# Reading an antibody interface on a bacterial UPF0235 protein

The target is UR30_C0007G0024, a small bacterial protein of the UPF0235 family. The site covers its N-terminal helix, the loop that follows and the neighbouring β-strands. The binder is an antibody Fv.

Target sequence: MLEKLKNHLASNSPTYLRVKVIPKSTKTEIVEILDDETIKIRLNAAPEKGKANIELIAYLSKTFKIPKNNITIISGHATPLKLIKII

Starting Fv: VH: QVQLVQSGAEVKKPGSSVKVSCKASGGNFDYVSFSWVRQAPGQGLEYLGWINQIEDDIKYNEKFKGRVTITADKSTSTAYMELSSLRSEDTAVYYCARASLLAGSLESSYQYWGQGTMVTVSS VL: DVVMTQSPLSLPVTLGQPASISCRSSQSYVDSNGNSRLYWFQQRPGQSPRRLIYKVSNRSSGVPDRFSGSGSGTDFTLKISRVEAEDVGVYYCMQNKQGRLTFGQGTKLEIK

Binder residues carry H: for the heavy chain or L: for the light chain, and are numbered sequentially along each chain. Anything without a prefix belongs to the target, so H8 is a target histidine. All structures and binding outcomes here are computational estimates, and none has been measured.

In the starting model, CDR-H3 pairs its backbone with the strand at Y16 and reaches across to the helix. H:E55 forms a salt bridge with K85, while CDR-L1 lies along A10 to S13. Each candidate is compared with the working design, meaning the best one so far.

## 1. L:D31→H

Predicted binding is stronger with L:D31→H. In CDR-L1, the aspartate rests against A10, whereas the histidine lies against N12 and hydrogen bonds to it. The pose also shifts: H:E107 gains a salt bridge with K4 and L:Q98 meets P14, while the hydrogen bonds from H:L102 to H8 and from H:S109 to N12 disappear. The benefit may come from this rearrangement as much as from histidine itself. This candidate becomes the working design.

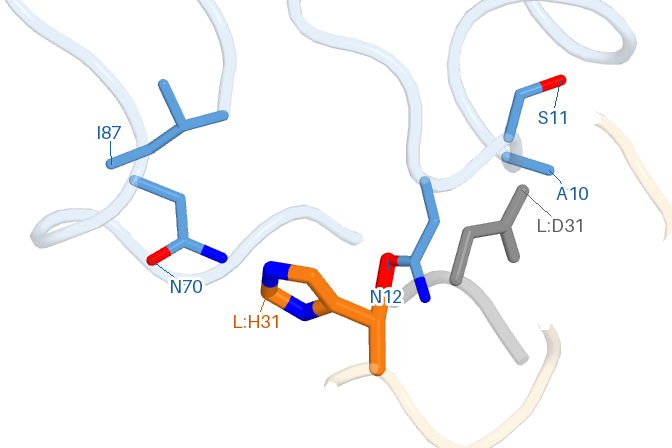
L:D31→H near A10, S11 and N12, with the old side chain gray, the new one orange and target residues blue. Throughout, dashed lines are the polar contacts of just the one model drawn; the text goes by what most predictions agree on, which may be fewer bonds.

## 2. L:H31→S

L:H31→S leaves predicted affinity about the same. Serine gives up the N12 hydrogen bond and sits against S11 instead. That suggests the previous gain owes more to removing aspartate than to bonding with N12. The working design keeps histidine.

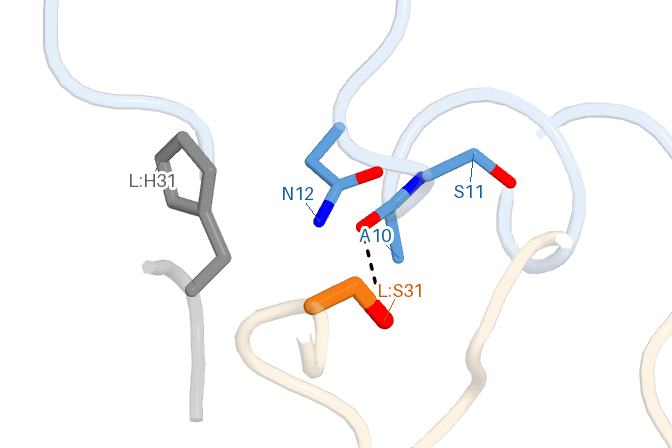
L:H31→S beside A10, S11 and N12, with the old binder overlaid on the new pose.

## 3. L:S32→V

The predicted effect of L:S32→V is neutral. Neither side chain holds a lasting contact with the target from this CDR-L1 position, so valine's extra hydrophobic surface apparently has nothing to cover. Serine stays.

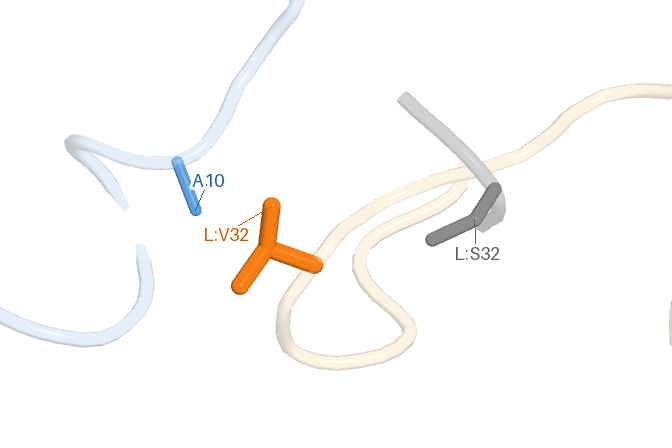
L:S32→V and target A10, with the old binder superimposed on the new pose.

## 4. L:Y29→R

With L:Y29→R, predicted binding is essentially unchanged. The CDR-L1 tyrosine leans on N12, while arginine finds no consistent partner. The ring's contact therefore looks dispensable, but the mutation offers no advantage and is not kept.

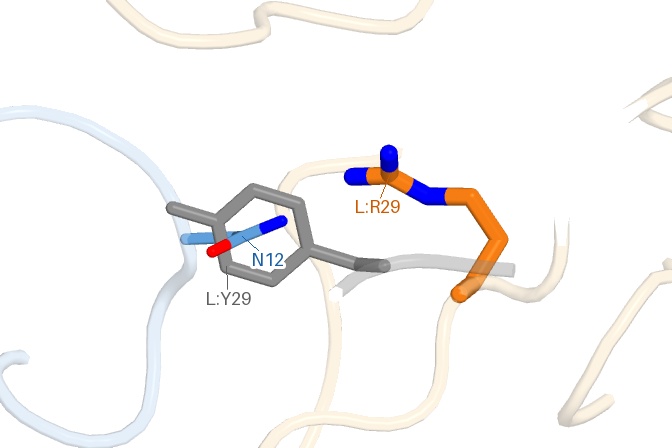
L:Y29→R and target N12, with the old binder placed on the new pose.

## 5. H:L102→G

Predicted affinity decreases sharply with H:L102→G. This CDR-H3 leucine fits against Y16 and E37, whereas glycine only grazes T15 and Y16. Other residues suffer too: H:L101 loses its backbone hydrogen bond to T15, H:A103 leaves L9, and L:Q98 leaves P14. Glycine removes bulk and adds flexibility, so it probably loosens the loop where it meets the strand. Leucine is retained.

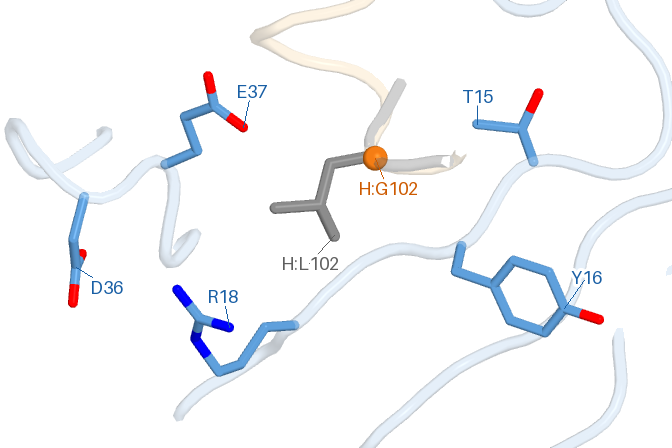
H:L102→G among T15, Y16, R18, D36 and E37.

## 6. L:Y29→L

L:Y29→L makes no appreciable difference to predicted binding. Leucine only brushes N12, where tyrosine makes fuller contact, and elsewhere H:E107 picks up a hydrogen bond to H8. As with arginine, the result suggests that an aromatic ring is optional here. The working design stays as it is.

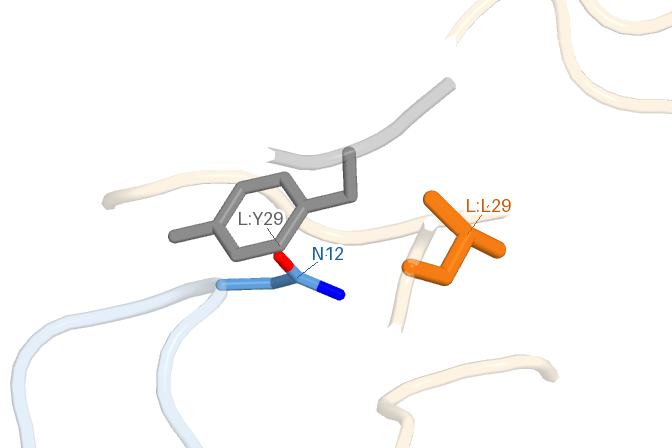
L:Y29→L shown with target N12.

## 7. H:L101→W

H:L101→W has a negative predicted effect. Tryptophan preserves this CDR-H3 position's backbone hydrogen bonds to T15 and Y16, still lies against Y16, and also reaches P14. Meanwhile, L:R37 loses touch with S13. These contacts do not clearly explain the decline, although the large ring may be awkward to accommodate. The mutation is dropped.

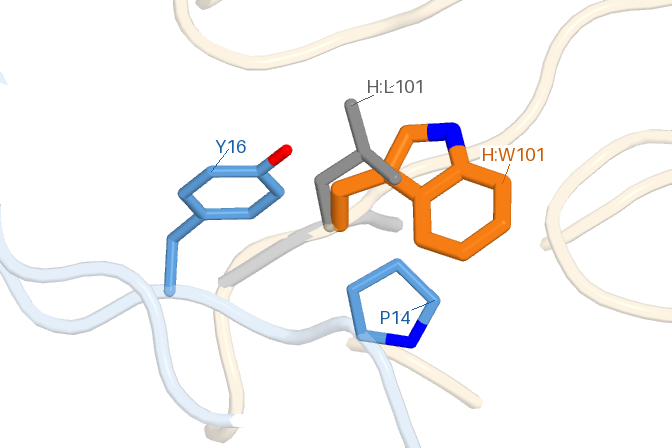
H:L101→W next to P14 and Y16.

## 8. H:G104→L

Predicted affinity increases with H:G104→L. Glycine at this CDR-H3 position offers only a backbone hydrogen bond to E37. Leucine nestles among L5, I33, E37 and I39, and its backbone bonds to K4 instead. L:N33 also gains a hydrogen bond to the backbone of A10.

The likely explanation is hydrophobic burial. L5 on the helix and I33 and I39 on the strands present a nonpolar patch, which leucine can cover and glycine cannot. The mutation joins L:D31→H in the working design.

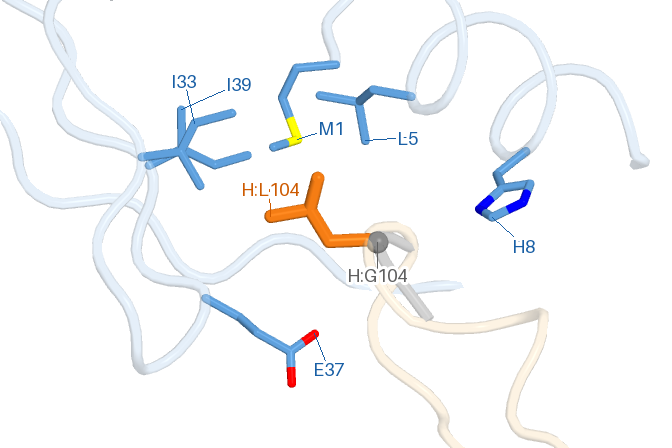
H:G104→L with M1, L5, H8, I33, E37 and I39.

## 9. H:D30→N

Predicted binding holds level after H:D30→N. Neither residue engages the target steadily from this spot in CDR-H1, which probably explains why removing the charge matters so little. Aspartate remains.

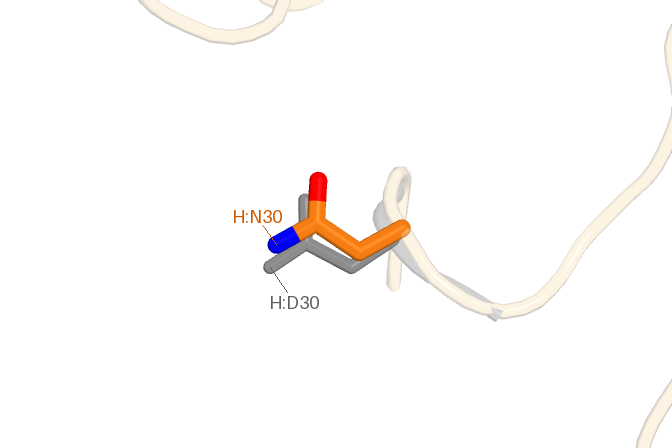
H:D30→N, with no target residue near enough to draw.

## 10. L:N35→E

L:N35→E is neutral in its predicted effect. The CDR-L1 asparagine skims A10 and S11, and glutamate makes no stable contact. H:E107 no longer rests on H8, L:H31 leaves N12, and L:N33 loses its hydrogen bond to A10. Those interactions seem to contribute little, given the outcome. The candidate is set aside.

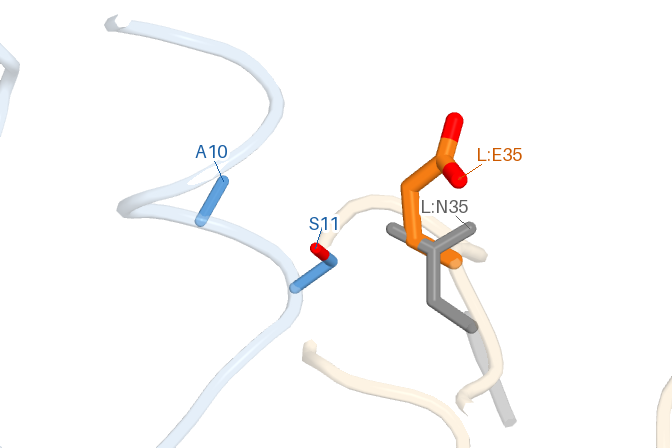
L:N35→E near A10 and S11.

## 11. L:Q98→Y

Predicted affinity hardly moves with L:Q98→Y. In CDR-L3, glutamine's contact with P14 gives way to tyrosine's with S13, and L:H31 comes off N12. This looks like an even exchange along the target loop, and glutamine is kept.

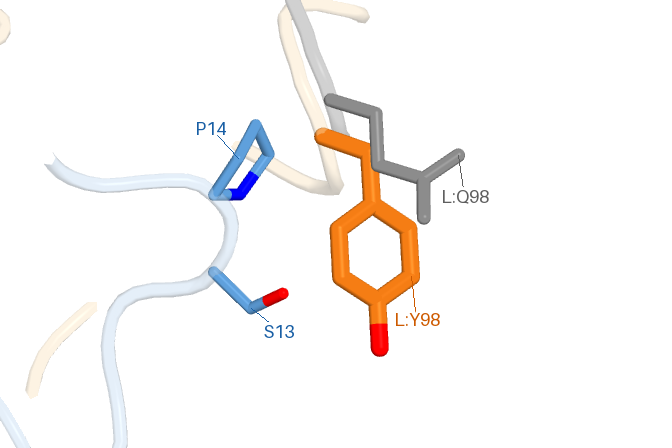
L:Q98→Y beside S13 and P14.

## 12. L:N35→V

For L:N35→V, predicted binding is about as strong as before. Glancing contact with A10 and S11 becomes equally faint contact with S11 and N12. Amide, acidic and hydrophobic side chains all fare alike here, as one might expect at the rim of an interface. Asparagine stays.

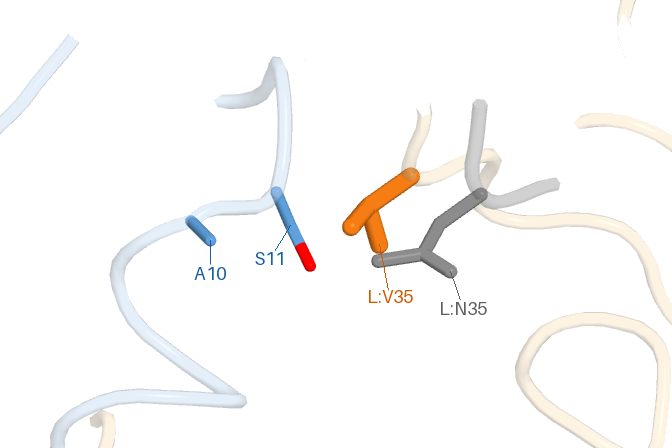
L:N35→V shown with A10 and S11.

## 13. L:H31→Q

L:H31→Q produces no clear change in predicted affinity. Histidine rests against N12 in the current working design, while glutamine has no regular target partner. L:K55 gains contact with H8, and L:N33 loses its bond to A10. Serine and glutamine each match histidine, which supports the idea that aspartate is a liability here, perhaps through its charge. Histidine is carried forward.

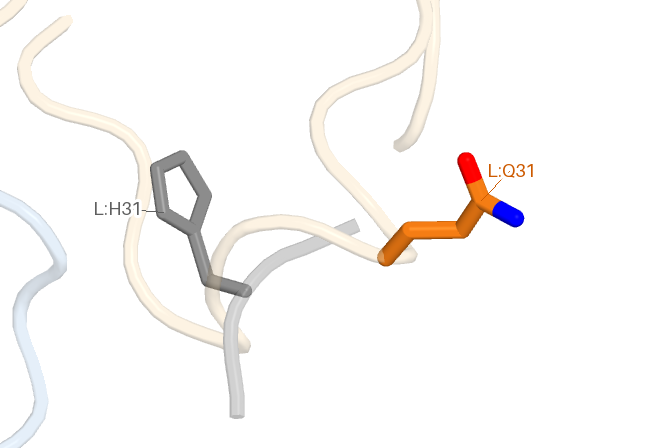
L:H31→Q with the old binder overlaid on the new pose and no target residue within drawing range.

## 14. H:L101→I

Predicted binding is much weaker with H:L101→I. Isoleucine keeps the same backbone hydrogen bonds to T15 and Y16 and the same packing partner, Y16. The light chain loses contacts from L:H31 to N12 and from L:R37 to S13, but these hardly account for so large a drop.

One possibility is that isoleucine's branch next to the backbone strains the strand pairing. Since tryptophan also does worse than leucine, shape seems to matter beyond hydrophobicity. Leucine stays.

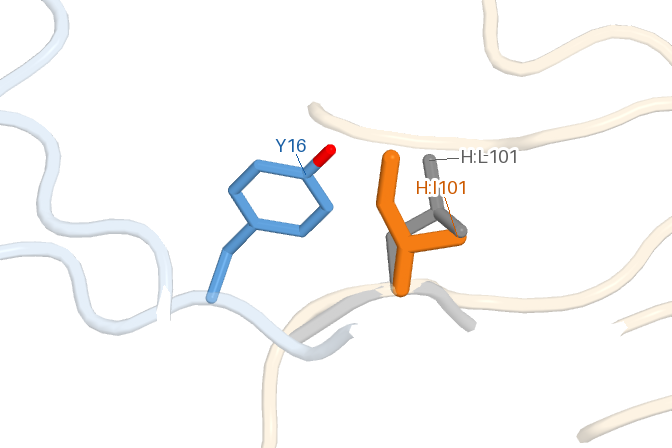
H:L101→I alongside Y16.

## 15. H:A103→Y

With H:A103→Y, predicted affinity decreases. This CDR-H3 alanine touches L9 and makes backbone hydrogen bonds to H8, T15 and Y16. Tyrosine keeps the strand bonds, hydrogen bonds to the backbone of L5 and H8, and presses against L5, H8, L9, T15 and L17.

However, neighbouring H:L104 loses both its backbone bond to K4 and its contact with L5. The ring plausibly crowds the space between helix and strand at the leucine's expense. The working design retains alanine.

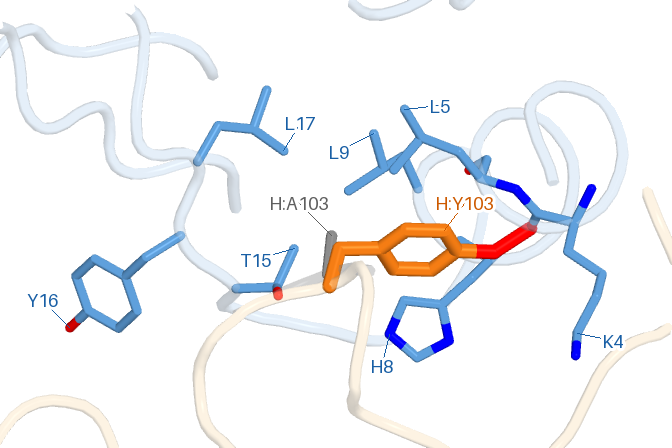
H:A103→Y among K4, L5, H8, L9, T15, Y16 and L17.

## 16. H:L102→D

The predicted effect of H:L102→D is strongly negative. Leucine now lies against Y16, R18 and E37. Aspartate trades that packing for a salt bridge with R18, which puts its negative charge close to that of E37. H:A103 gains contact with L17, but H:Y31 loses its hydrogen bond to R18, H:L104 its backbone bond to K4, and L:H31 its contact with N12.

Lost nonpolar bulk is the likely common cause behind the glycine and aspartate results, with repulsion possibly adding to the cost here. The mutation is discarded.

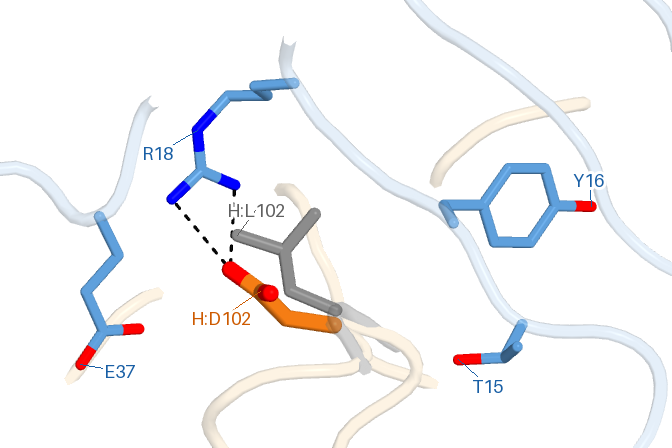
H:L102→D with T15, Y16, R18 and E37.

## 17. H:E107→D

H:E107→D gives stronger predicted binding. Both acids form a salt bridge from CDR-H3 to K4, but aspartate hydrogen bonds to H8 where glutamate merely rests against it. L:K55 also gains a hydrogen bond to H8. The H:L104 backbone bond to K4 is lost, as are the contacts of L:H31 with N12 and L:R37 with S13.

The shorter acid may fit more neatly against the helix. Its new hydrogen bond is probably not the whole story, since glutamate makes one to H8 in candidate 6 without a net gain. The mutation enters the working design.

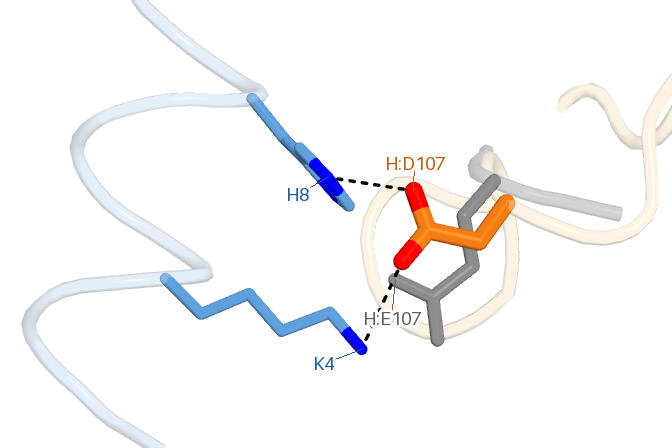
H:E107→D beside K4 and H8.

## 18. H:D107→N

Predicted affinity decreases after H:D107→N. Asparagine is nearly the same size and keeps the hydrogen bond to H8, but it cannot form the salt bridge with K4. This fairly clean comparison points to the negative charge as a contributor. Aspartate is kept.

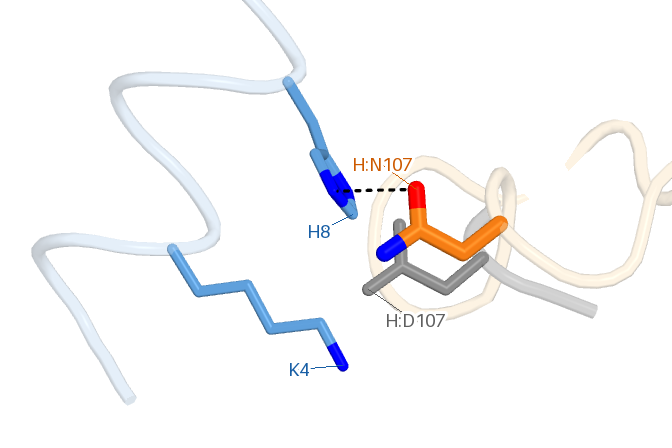
H:D107→N shown with K4 and H8.

## The final design and what the target wants

The best design overall is candidate 17, which carries L:D31→H/H:G104→L/H:E107→D. Its predicted binding is much stronger than that of the starting Fv, and its interface is modelled with confidence.

Final Fv: VH: QVQLVQSGAEVKKPGSSVKVSCKASGGNFDYVSFSWVRQAPGQGLEYLGWINQIEDDIKYNEKFKGRVTITADKSTSTAYMELSSLRSEDTAVYYCARASLLALSLDSSYQYWGQGTMVTVSS VL: DVVMTQSPLSLPVTLGQPASISCRSSQSYVHSNGNSRLYWFQQRPGQSPRRLIYKVSNRSSGVPDRFSGSGSGTDFTLKISRVEAEDVGVYYCMQNKQGRLTFGQGTKLEIK

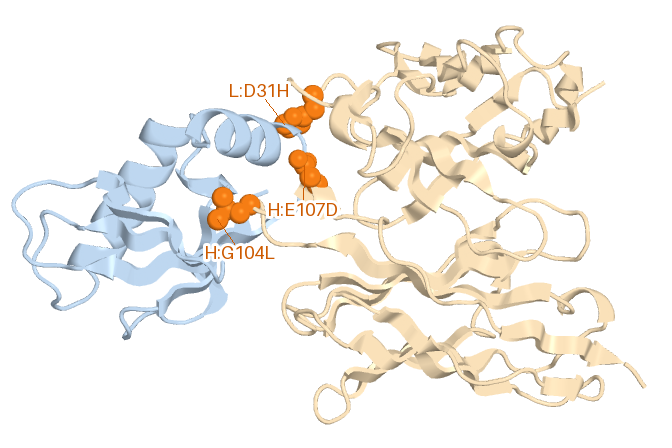
The whole final complex, with the target pale blue, the binder pale orange and side chains that differ from the start as orange spheres.

The predictions favor an interface carried by CDR-H3, with the backbones of H:L101 and H:A103 bonded to the strand at T15 and Y16. Among the residues tried, they prefer leucine at H:101 against Y16, leucine at H:102 across Y16, R18 and E37, and a small alanine at H:103 beside L9. They also favor leucine at H:104 to cover L5, I33 and I39, and a short acid at H:107 to engage K4 and H8.

Around that core, H:Y31 meets R18 and L83, H:N52 and H:I54 contact Y16, and H:E55 pairs with K85, although no candidate tests these positions. The light-chain positions sampled are tolerant, apart from a preference for something other than aspartate at L:31.

The changes the predictions disfavor are isoleucine or a bulky tryptophan at H:101, glycine or aspartate at H:102, a large ring at H:103, and loss of the charge at H:107. In this loop, a side chain that fits without disturbing its neighbours appears to be worth more than one that simply touches more of the target.